# A three-helix minibinder against a Kribbella VOC family protein

The starting design is a 68-residue minibinder whose three helices all reach its target, a VOC family protein from Kribbella.

Target sequence, possibly one domain of the protein: MKLLFELRPVEHLEASVDYYRGLGLEPIAWPSDDTALLGERGHRPTIALVRDPAEGALGGGGVYDVGDVDTFFEEHRDLDWLLSPADSPLGRYAVFADRTGTAVRLLDPAPGDGAEPSGTTERRLARL

Starting binder sequence: MSELFVSMAIAIQSHRTFKSNPKLRERYKDNYVEELEEYIEEVEENGGSEDEQALAREAEEFLAFLKS

The predicted pose of the binder on its target:
């Protein structure tokens, strides 16, 4: 399990982006209208700002790479899944609750064969 | 090259968002022009893998879009 970045749910995306720009982070990518990846220019992102009330309900936290998220889900069906694998602007995404009730977010940002055949120009690269 | 490739692969995700959201494009487009130019130049001068060259073609499209 490798930490990719922190996810921080926000109500006002561009205002939050401006706040972090004042602290020296830049919006290095906009995967959607509701998602900004922040970090230092030329480096991997460290924060994902997400305007999504469902994410707000779960609270902020780390996002982890476990390889193929669907395979991980099938191998661990007995976990307390809050969200089964689904597509998101950041990639293939799932959430389970750990033994303390904390949401553990999983992301597969690797180029998915499905993304290319779906007719989009969305590029899902090798894992970050 | 792998860090530059990963950074550009992340940044390129913004292209589709800017196509559908002109306000975001205008507000943030200047964040990307220099990085796009640097990546394209690096691949042109030093070559690269198939994936790196494919990303350079995507970067050229995004750059042309931002300058249009």
């Amino acid at each position: 399990m490798k930490l990719l970045f922190e996810l921080r749910p926000v109500e006002h995306l561009e205002a939050s982006v401006d706040y972090y720009r004042g602290l020296g982070l830049e919006p290095i990518a906009w995967p959607s209208d509701d998602t900004a990846l922040l970090g230092e220019r030329g480096h991997r992102p460290t924060i994902a700002l997400v305007r999504d009330p469902a994410e707000g309900a779960l609270g902020g936290g780390g996002v982890y790479d476990v390889g193929d998220v669907d395979t991980f889900f099938e191998e661990h069906r007995d976990l307390d899944w809050l969200l089964s694998p689904a597509d998101s602007p950041l990639g293939r995404y799932a959430v389970f609750a750990d033994r303390t009730g904390t949401a553990v977010r999983l992301l597969d940002p690797a180029p998915g064969d499905g993304a290319e055949p779906s007719g989009t120009t969305e590029r899902r690269l090798a894992r970050l | 090259m792998s860090e530059l490739f990963v950074s550009m692969a992340i940044a390129i995700q913004s292209h589709r968002t800017f196509k559908s959201n002109p306000k975001l494009r205008e507000r943030y487009k200047d964040n990307y022009v220099e990085e796009l130019e640097e990546y394209i130049e690096e691949v042109e001068e030093n070559g690269g893998s198939e994936d790196e060259q494919a990303l350079a073609r995507e970067a050229e499209e995004f750059l042309a879009f931002l300058k249009s």

Every structure and outcome here reflects how a prediction model sees the interface, and none is a laboratory measurement.

Helix 1 runs from Val6, against target Arg44, to Ser14 and Thr17, which hydrogen-bond to the backbone of the target's Trp30 loop. Phe18 joins Leu24, Tyr28 and Tyr32 of helix 2 around that tryptophan, while helix 3 meets target Arg123. Residues belong to the binder unless marked as the target's. Each variant is made from, and compared with, the current lead, initially the starting design.

## Helix 1 and the target's loops

The first variant changes Ile10 to Tyr and Arg16 to Pro, and the predicted effect is strongly negative. Ile10 only grazes a patch around target Leu37 and Pro45, while Arg16 forms a salt bridge with target Glu122. The variant cannot be placed reliably. Proline lacks the backbone NH that a helix needs, making it the likelier culprit, though this pair does not separate the two.

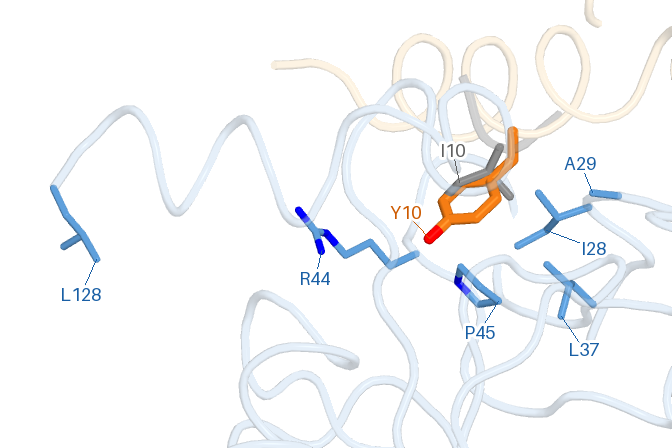
Ile10 to Tyr near target Leu37, Arg44 and Pro45, with the old side chain gray, the new one orange and target residues blue. In every panel, a dashed line is a polar contact in that particular model; a bond that most other predictions lack is treated as absent in the text.

Arg16 to Gln with Thr17 to Lys is computed to be highly unfavorable. No dependable binding arrangement emerges. Glutamine cannot keep the salt bridge to target Glu122, and a long lysine probably cannot reproduce threonine's close hydrogen bonds to the backbone of target Trp30 and Ser32.

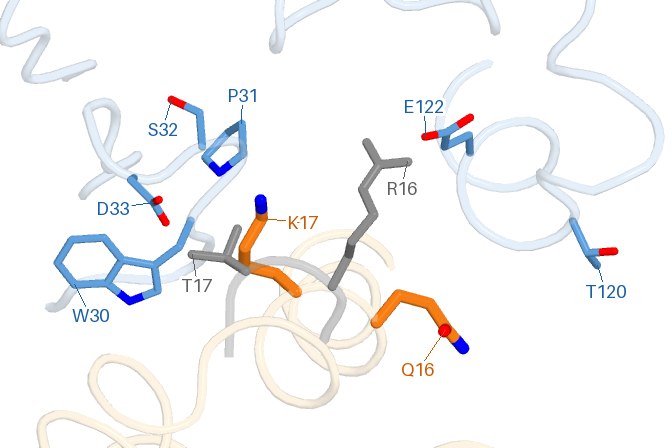
Arg16 to Gln and Thr17 to Lys beside target Trp30, Ser32 and Glu122.

For Met1 to Gln with Phe5 to Ala, the predicted effect is positive. Neither residue at the N-terminal position holds a steady contact, and alanine gives up phenylalanine's packing on target Leu125. Val6 now meets that leucine, and Asn31 gains a hydrogen bond to target Glu26. The helix may settle differently, but neither mutation can be credited alone. Both enter the current lead.

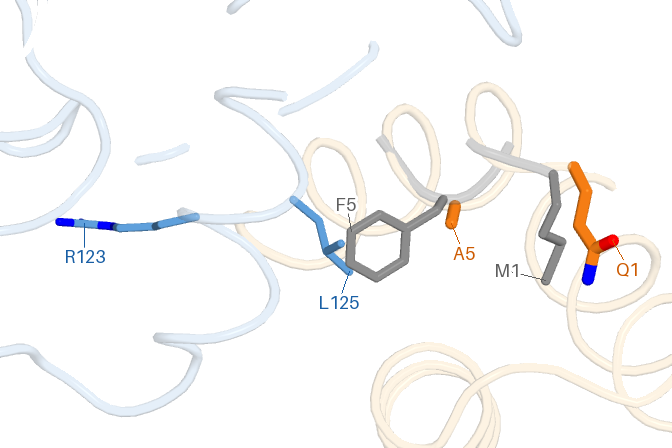
Met1 to Gln and Phe5 to Ala, with target Arg123 and Leu125.

Changing both Gln13 and Thr17 to Tyr has a large negative predicted effect. Gln13 only brushes the target, whereas Thr17 is closely bonded to its Trp30 loop. The variant's position is uncertain, but a bulky ring at 17 plausibly crowds that loop.

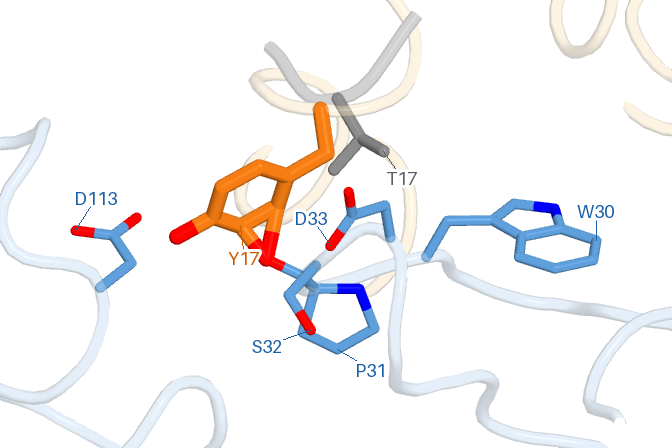
Thr17 to Tyr against target Trp30, Pro31, Ser32 and Asp33.

## Around target Trp30 and the adjoining strand

Phe18 to Trp in helix 1, together with Arg27 to Tyr in helix 2, is computed to be very unfavorable. In the current lead, Phe18 rests on target Trp30 and Arg27 pairs with target Glu14 and Asp18. The model finds no convincing fit for the variant, perhaps because of the larger ring, the lost charge or both.

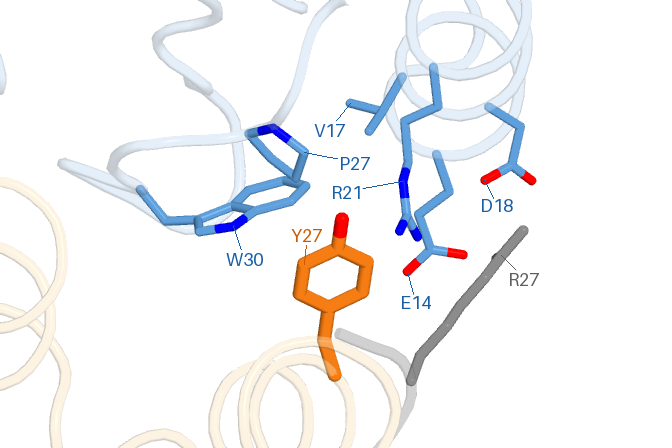
Arg27 to Tyr near target Glu14, Asp18 and Trp30.

With Glu3 to Lys and Tyr32 to Arg, the prediction is sharply negative. Glu3 is peripheral here, but Tyr32 lies against target Ile28 and Trp30, hydrogen-bonding to the latter and to the backbone of target Pro27. No reliable complex results. Replacing that ring with a flexible, charged chain seems the greater loss.

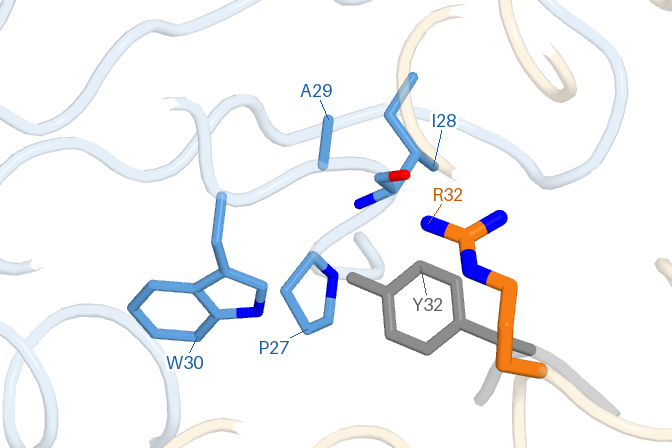
Tyr32 to Arg, overlaid on the earlier design's pose, with target Pro27, Ile28 and Trp30.

Ser7 to Thr and Ala11 to Trp, both in helix 1, are together computed to be strongly unfavorable. Threonine keeps serine's contact with target Gly42, tryptophan packs against target Ile28 where alanine hardly reached, and Glu35 gains a salt bridge to target Arg41. However, Thr17 loses its hydrogen bond to the backbone of target Ser32, and Tyr32 its bond to target Trp30. The added bulk may disturb the fit nearby.

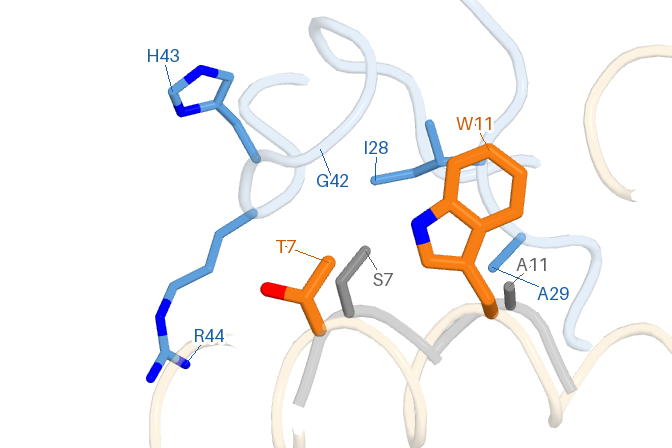
Ser7 to Thr and Ala11 to Trp beside target Ile28, Ala29 and Gly42.

Asn31 to Leu, in helix 2, is computed to be favorable. Asparagine hydrogen-bonds to target Glu26 and touches target Pro27, while leucine packs against both. Elsewhere, Ile10 gains packing on target Arg44 and Tyr28 a hydrogen bond to target Glu14, although Tyr32's bond to target Trp30 is among the losses. A nonpolar side chain may suit the proline ring and glutamate's carbon stem, and it is cheaper to bury than an amide. Leu31 joins the current lead.

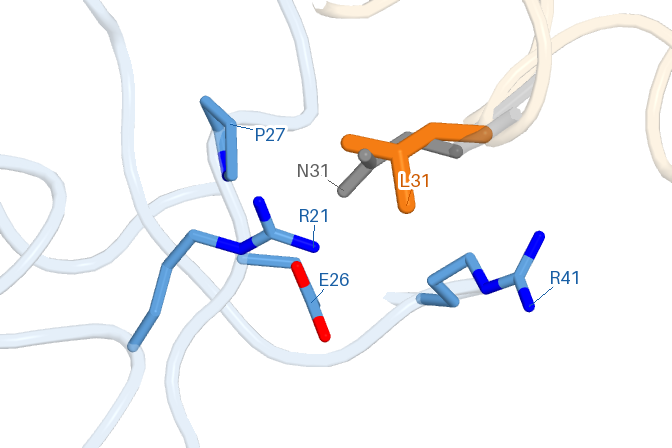
Asn31 to Leu with target Glu26, Pro27 and Arg41.

When Tyr28 changes to Leu, the predicted effect is strongly negative. The tyrosine covers target Val17, Pro27 and Trp30 and hydrogen-bonds to target Glu14, and without it the binder has no trustworthy placement. Hydrophobicity alone appears insufficient, since leucine lacks the flat face, reach and hydroxyl.

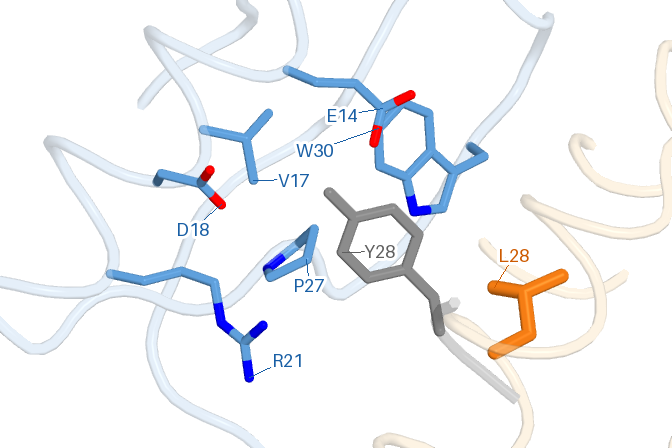
Tyr28 to Leu, overlaid on the earlier design's pose, among target Glu14, Val17, Pro27 and Trp30.

Next door, Arg27 to Met is computed to be highly unfavorable. Methionine offers a long side chain but cannot form arginine's salt bridges with target Glu14 and Asp18, and the docking becomes uncertain. This suggests that positive charge matters opposite this acidic face of the target's helix.

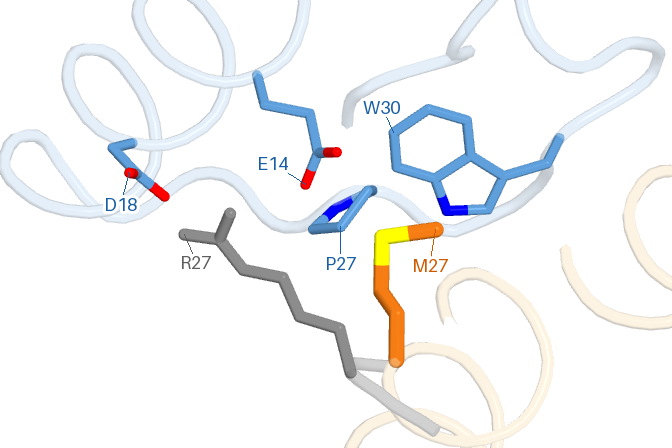
Arg27 to Met, overlaid on the earlier design's pose, facing target Glu14 and Asp18.

Back in helix 1, Val6 to Thr with Ser14 to Asn has a large negative predicted effect. Valine packs against target Arg44 and Leu128, which the more polar threonine only skims. Asparagine keeps serine's bond to the backbone of target Trp30 and adds one to that of target Ile28. Yet Ile10 loses its packing on target Arg44 and Pro45, and Thr17 its bond to target Pro31. The new contacts may not repay the looser packing.

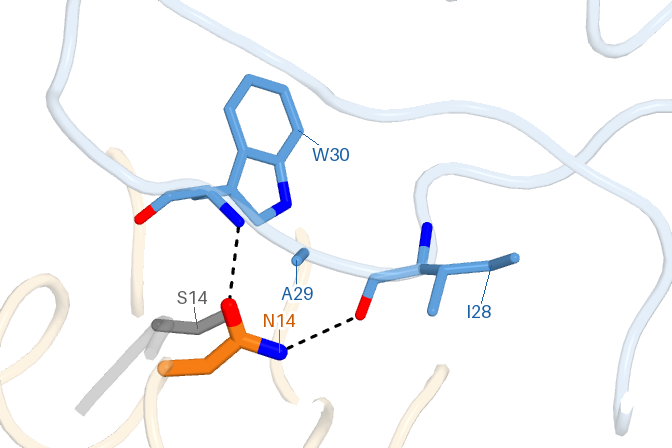
Ser14 to Asn beside target Ile28, Ala29 and Trp30.

## Helices 1 and 3, from the target's C-terminal helix to its loops

Ala54 to Gln, in helix 3, is computed to be roughly neutral. Glutamine reaches target Thr121, where alanine has no lasting contact. Gains elsewhere, such as Asn21 packing on target Asp33, may be offset by losses, such as Leu24 leaving that same residue. The current lead keeps Ala54.

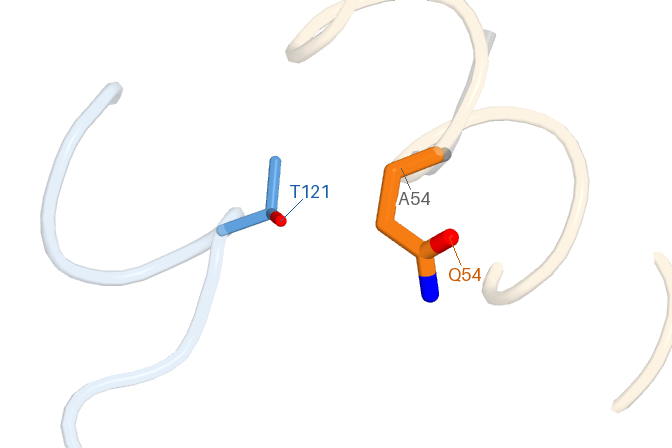
Ala54 to Gln next to target Thr121.

Ala5 to Phe with Ile10 to Tyr gives a positive predicted effect. Alanine scarcely reaches target Leu125, whereas phenylalanine lies against target Arg124 and Leu128. Position 10 keeps target Pro45 and trades target Ile28 and Arg44 for the target's Phe5, Leu37 and Leu125. Glu3 also gains a salt bridge to target Arg44. The larger tyrosine plausibly fills this nonpolar patch better, though its share is not isolated. Both mutations pass into the current lead.

Context matters here. The binder's Phe5 was removed in an earlier favorable variant, so its value may depend on its neighbors. Tyr10 appeared in the first variant, whose result now points more firmly to Pro16.

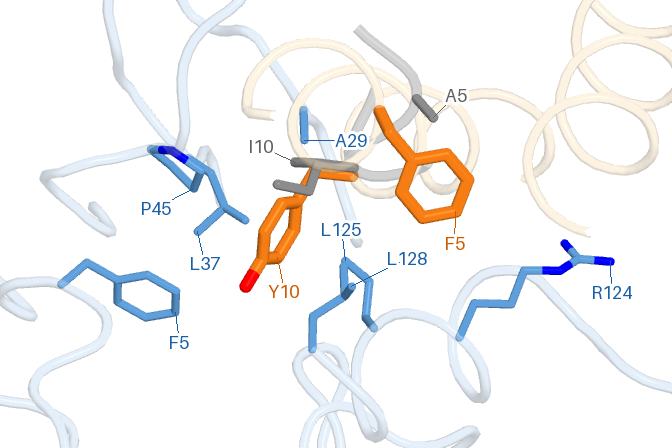
Ala5 to Phe and Ile10 to Tyr among target Phe5, Leu37, Pro45, Arg124, Leu125 and Leu128.

For Thr17 to Tyr with Glu58 to Gln, the prediction is very unfavorable. Threonine bonds to the backbone of target Trp30, Pro31 and Ser32, but tyrosine keeps only the bond to the proline, and Asn21 loses hold of target Asp33. In helix 3, glutamine gives up Glu58's hydrogen bond to target Thr121 and salt bridge with target Arg124. Either site could account for the result.

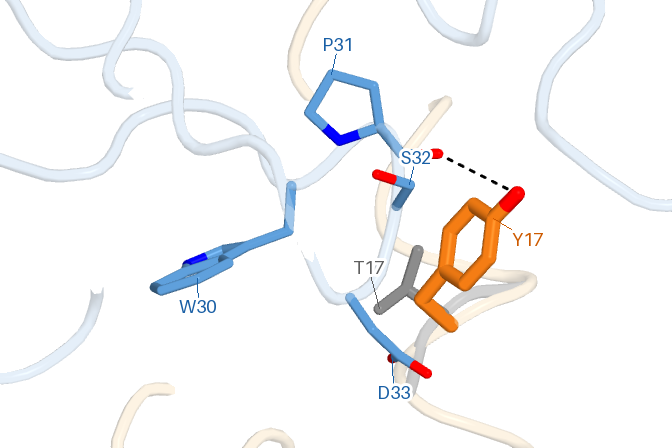
Thr17 to Tyr at the target loop spanning Trp30 to Asp33.

Thr17 to Ser alone has a strongly negative predicted effect. Serine preserves the bonds to the target backbone and the packing on target Trp30, but no longer packs on target Ser32 and Asp33. Gln1 also loses contact with target Leu128. Threonine's methyl group apparently matters, perhaps by filling space and steadying the hydroxyl.

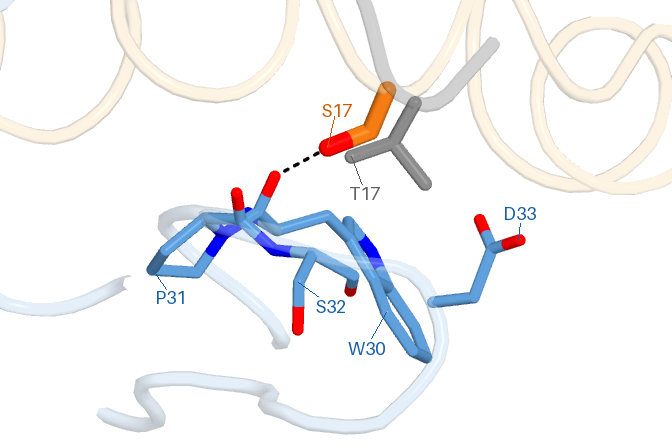
Thr17 to Ser with target Trp30, Pro31, Ser32 and Asp33.

Changing Glu58 to Leu is computed to be highly unfavorable. Leucine can replace neither the hydrogen bond to target Thr121 nor the salt bridge to target Arg124, and the model cannot settle on a complex. As with the Gln58 variant, the result is consistent with a need for negative charge here.

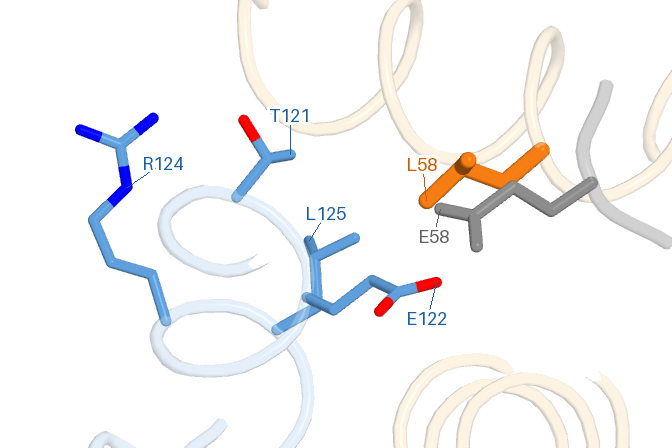
Glu58 to Leu beside target Thr121 and Arg124.

The predicted effect of Gln1 to Tyr with Gln13 to Tyr is sharply negative. Position 1 loosens its contact with target Leu128, and position 13 moves from target Glu122 to target Thr121 and Arg124. The whole binder shifts, bringing Leu4 onto target Arg41 but breaking Glu3's contacts with target Arg44. One or both rings may be hard to accommodate in the previous arrangement.

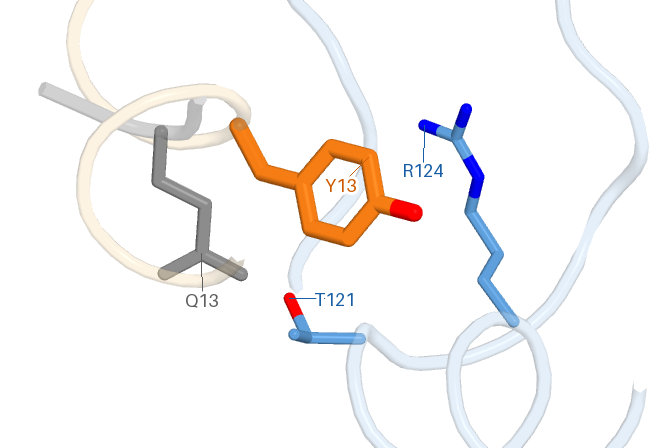
Gln13 to Tyr near target Thr121 and Arg124, with the old binder overlaid on the new pose.

Arg16 to Pro by itself is computed to be very unfavorable. In the current lead, arginine only brushes target Pro31 and Pro89, yet the variant has no credible placement. Lost contacts hardly explain this. More probably, proline distorts helix 1 right beside Thr17.

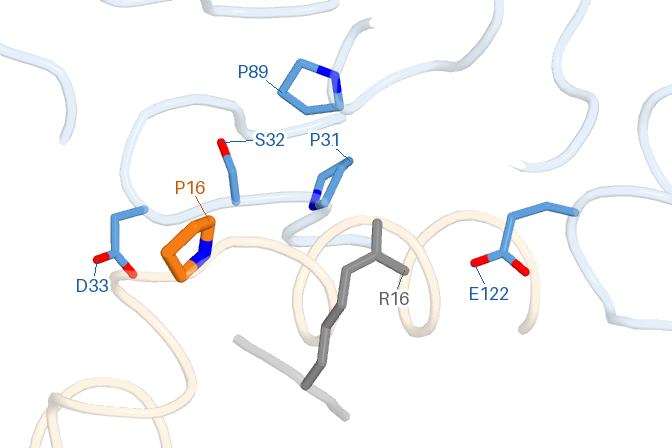
Arg16 to Pro, overlaid on the earlier design's pose, near target Pro31 and Pro89.

## The interface as a whole

The best design overall is the variant that combined Ala5 to Phe with Ile10 to Tyr. It differs from the start by Met1 to Gln, Ile10 to Tyr and Asn31 to Leu, is computed to be far more favorable, and has a confidently predicted interface.

Final binder sequence: QSELFVSMAYAIQSHRTFKSNPKLRERYKDLYVEELEEYIEEVEENGGSEDEQALAREAEEFLAFLKS

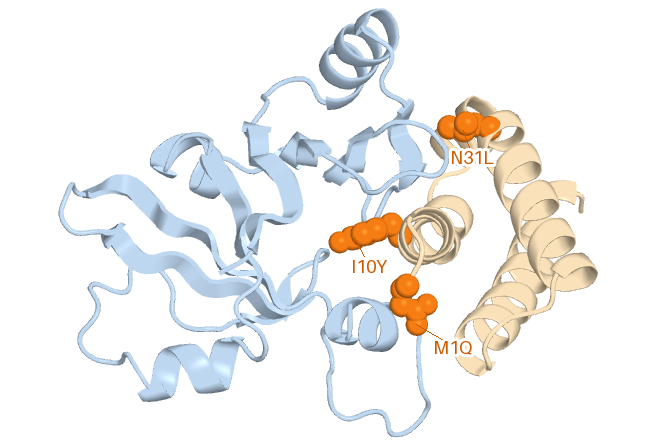
The final complex, with the target pale blue, the binder pale orange and side chains that differ from the start as orange spheres.

The predictions favor a binder built around target Trp30. Phe18, Leu24, Tyr28 and Tyr32 pack around it, while Ser14, Thr17 and Tyr32 hydrogen-bond to the nearby target backbone. Single mutations particularly support threonine at 17, tyrosine at 28 and nonpolar leucine at 31. A second patch, around target Leu37, Pro45, Leu125 and Leu128, appears to suit Val6 with aromatic residues at 5 and 10, although the evidence for those comes from paired mutations.

At the edges, the predictions favor complementary charges: arginine at 27 near the target's acidic helix, although its salt bridges are not evident in the final model, and glutamate at 58 opposite target Arg124. They disfavor removing those charges, placing proline at 16, and either enlarging or trimming Thr17. Variants with bulky rings at 11 or 13 also fare poorly, suggesting that a new contact is worth little if it displaces those already holding the interface together.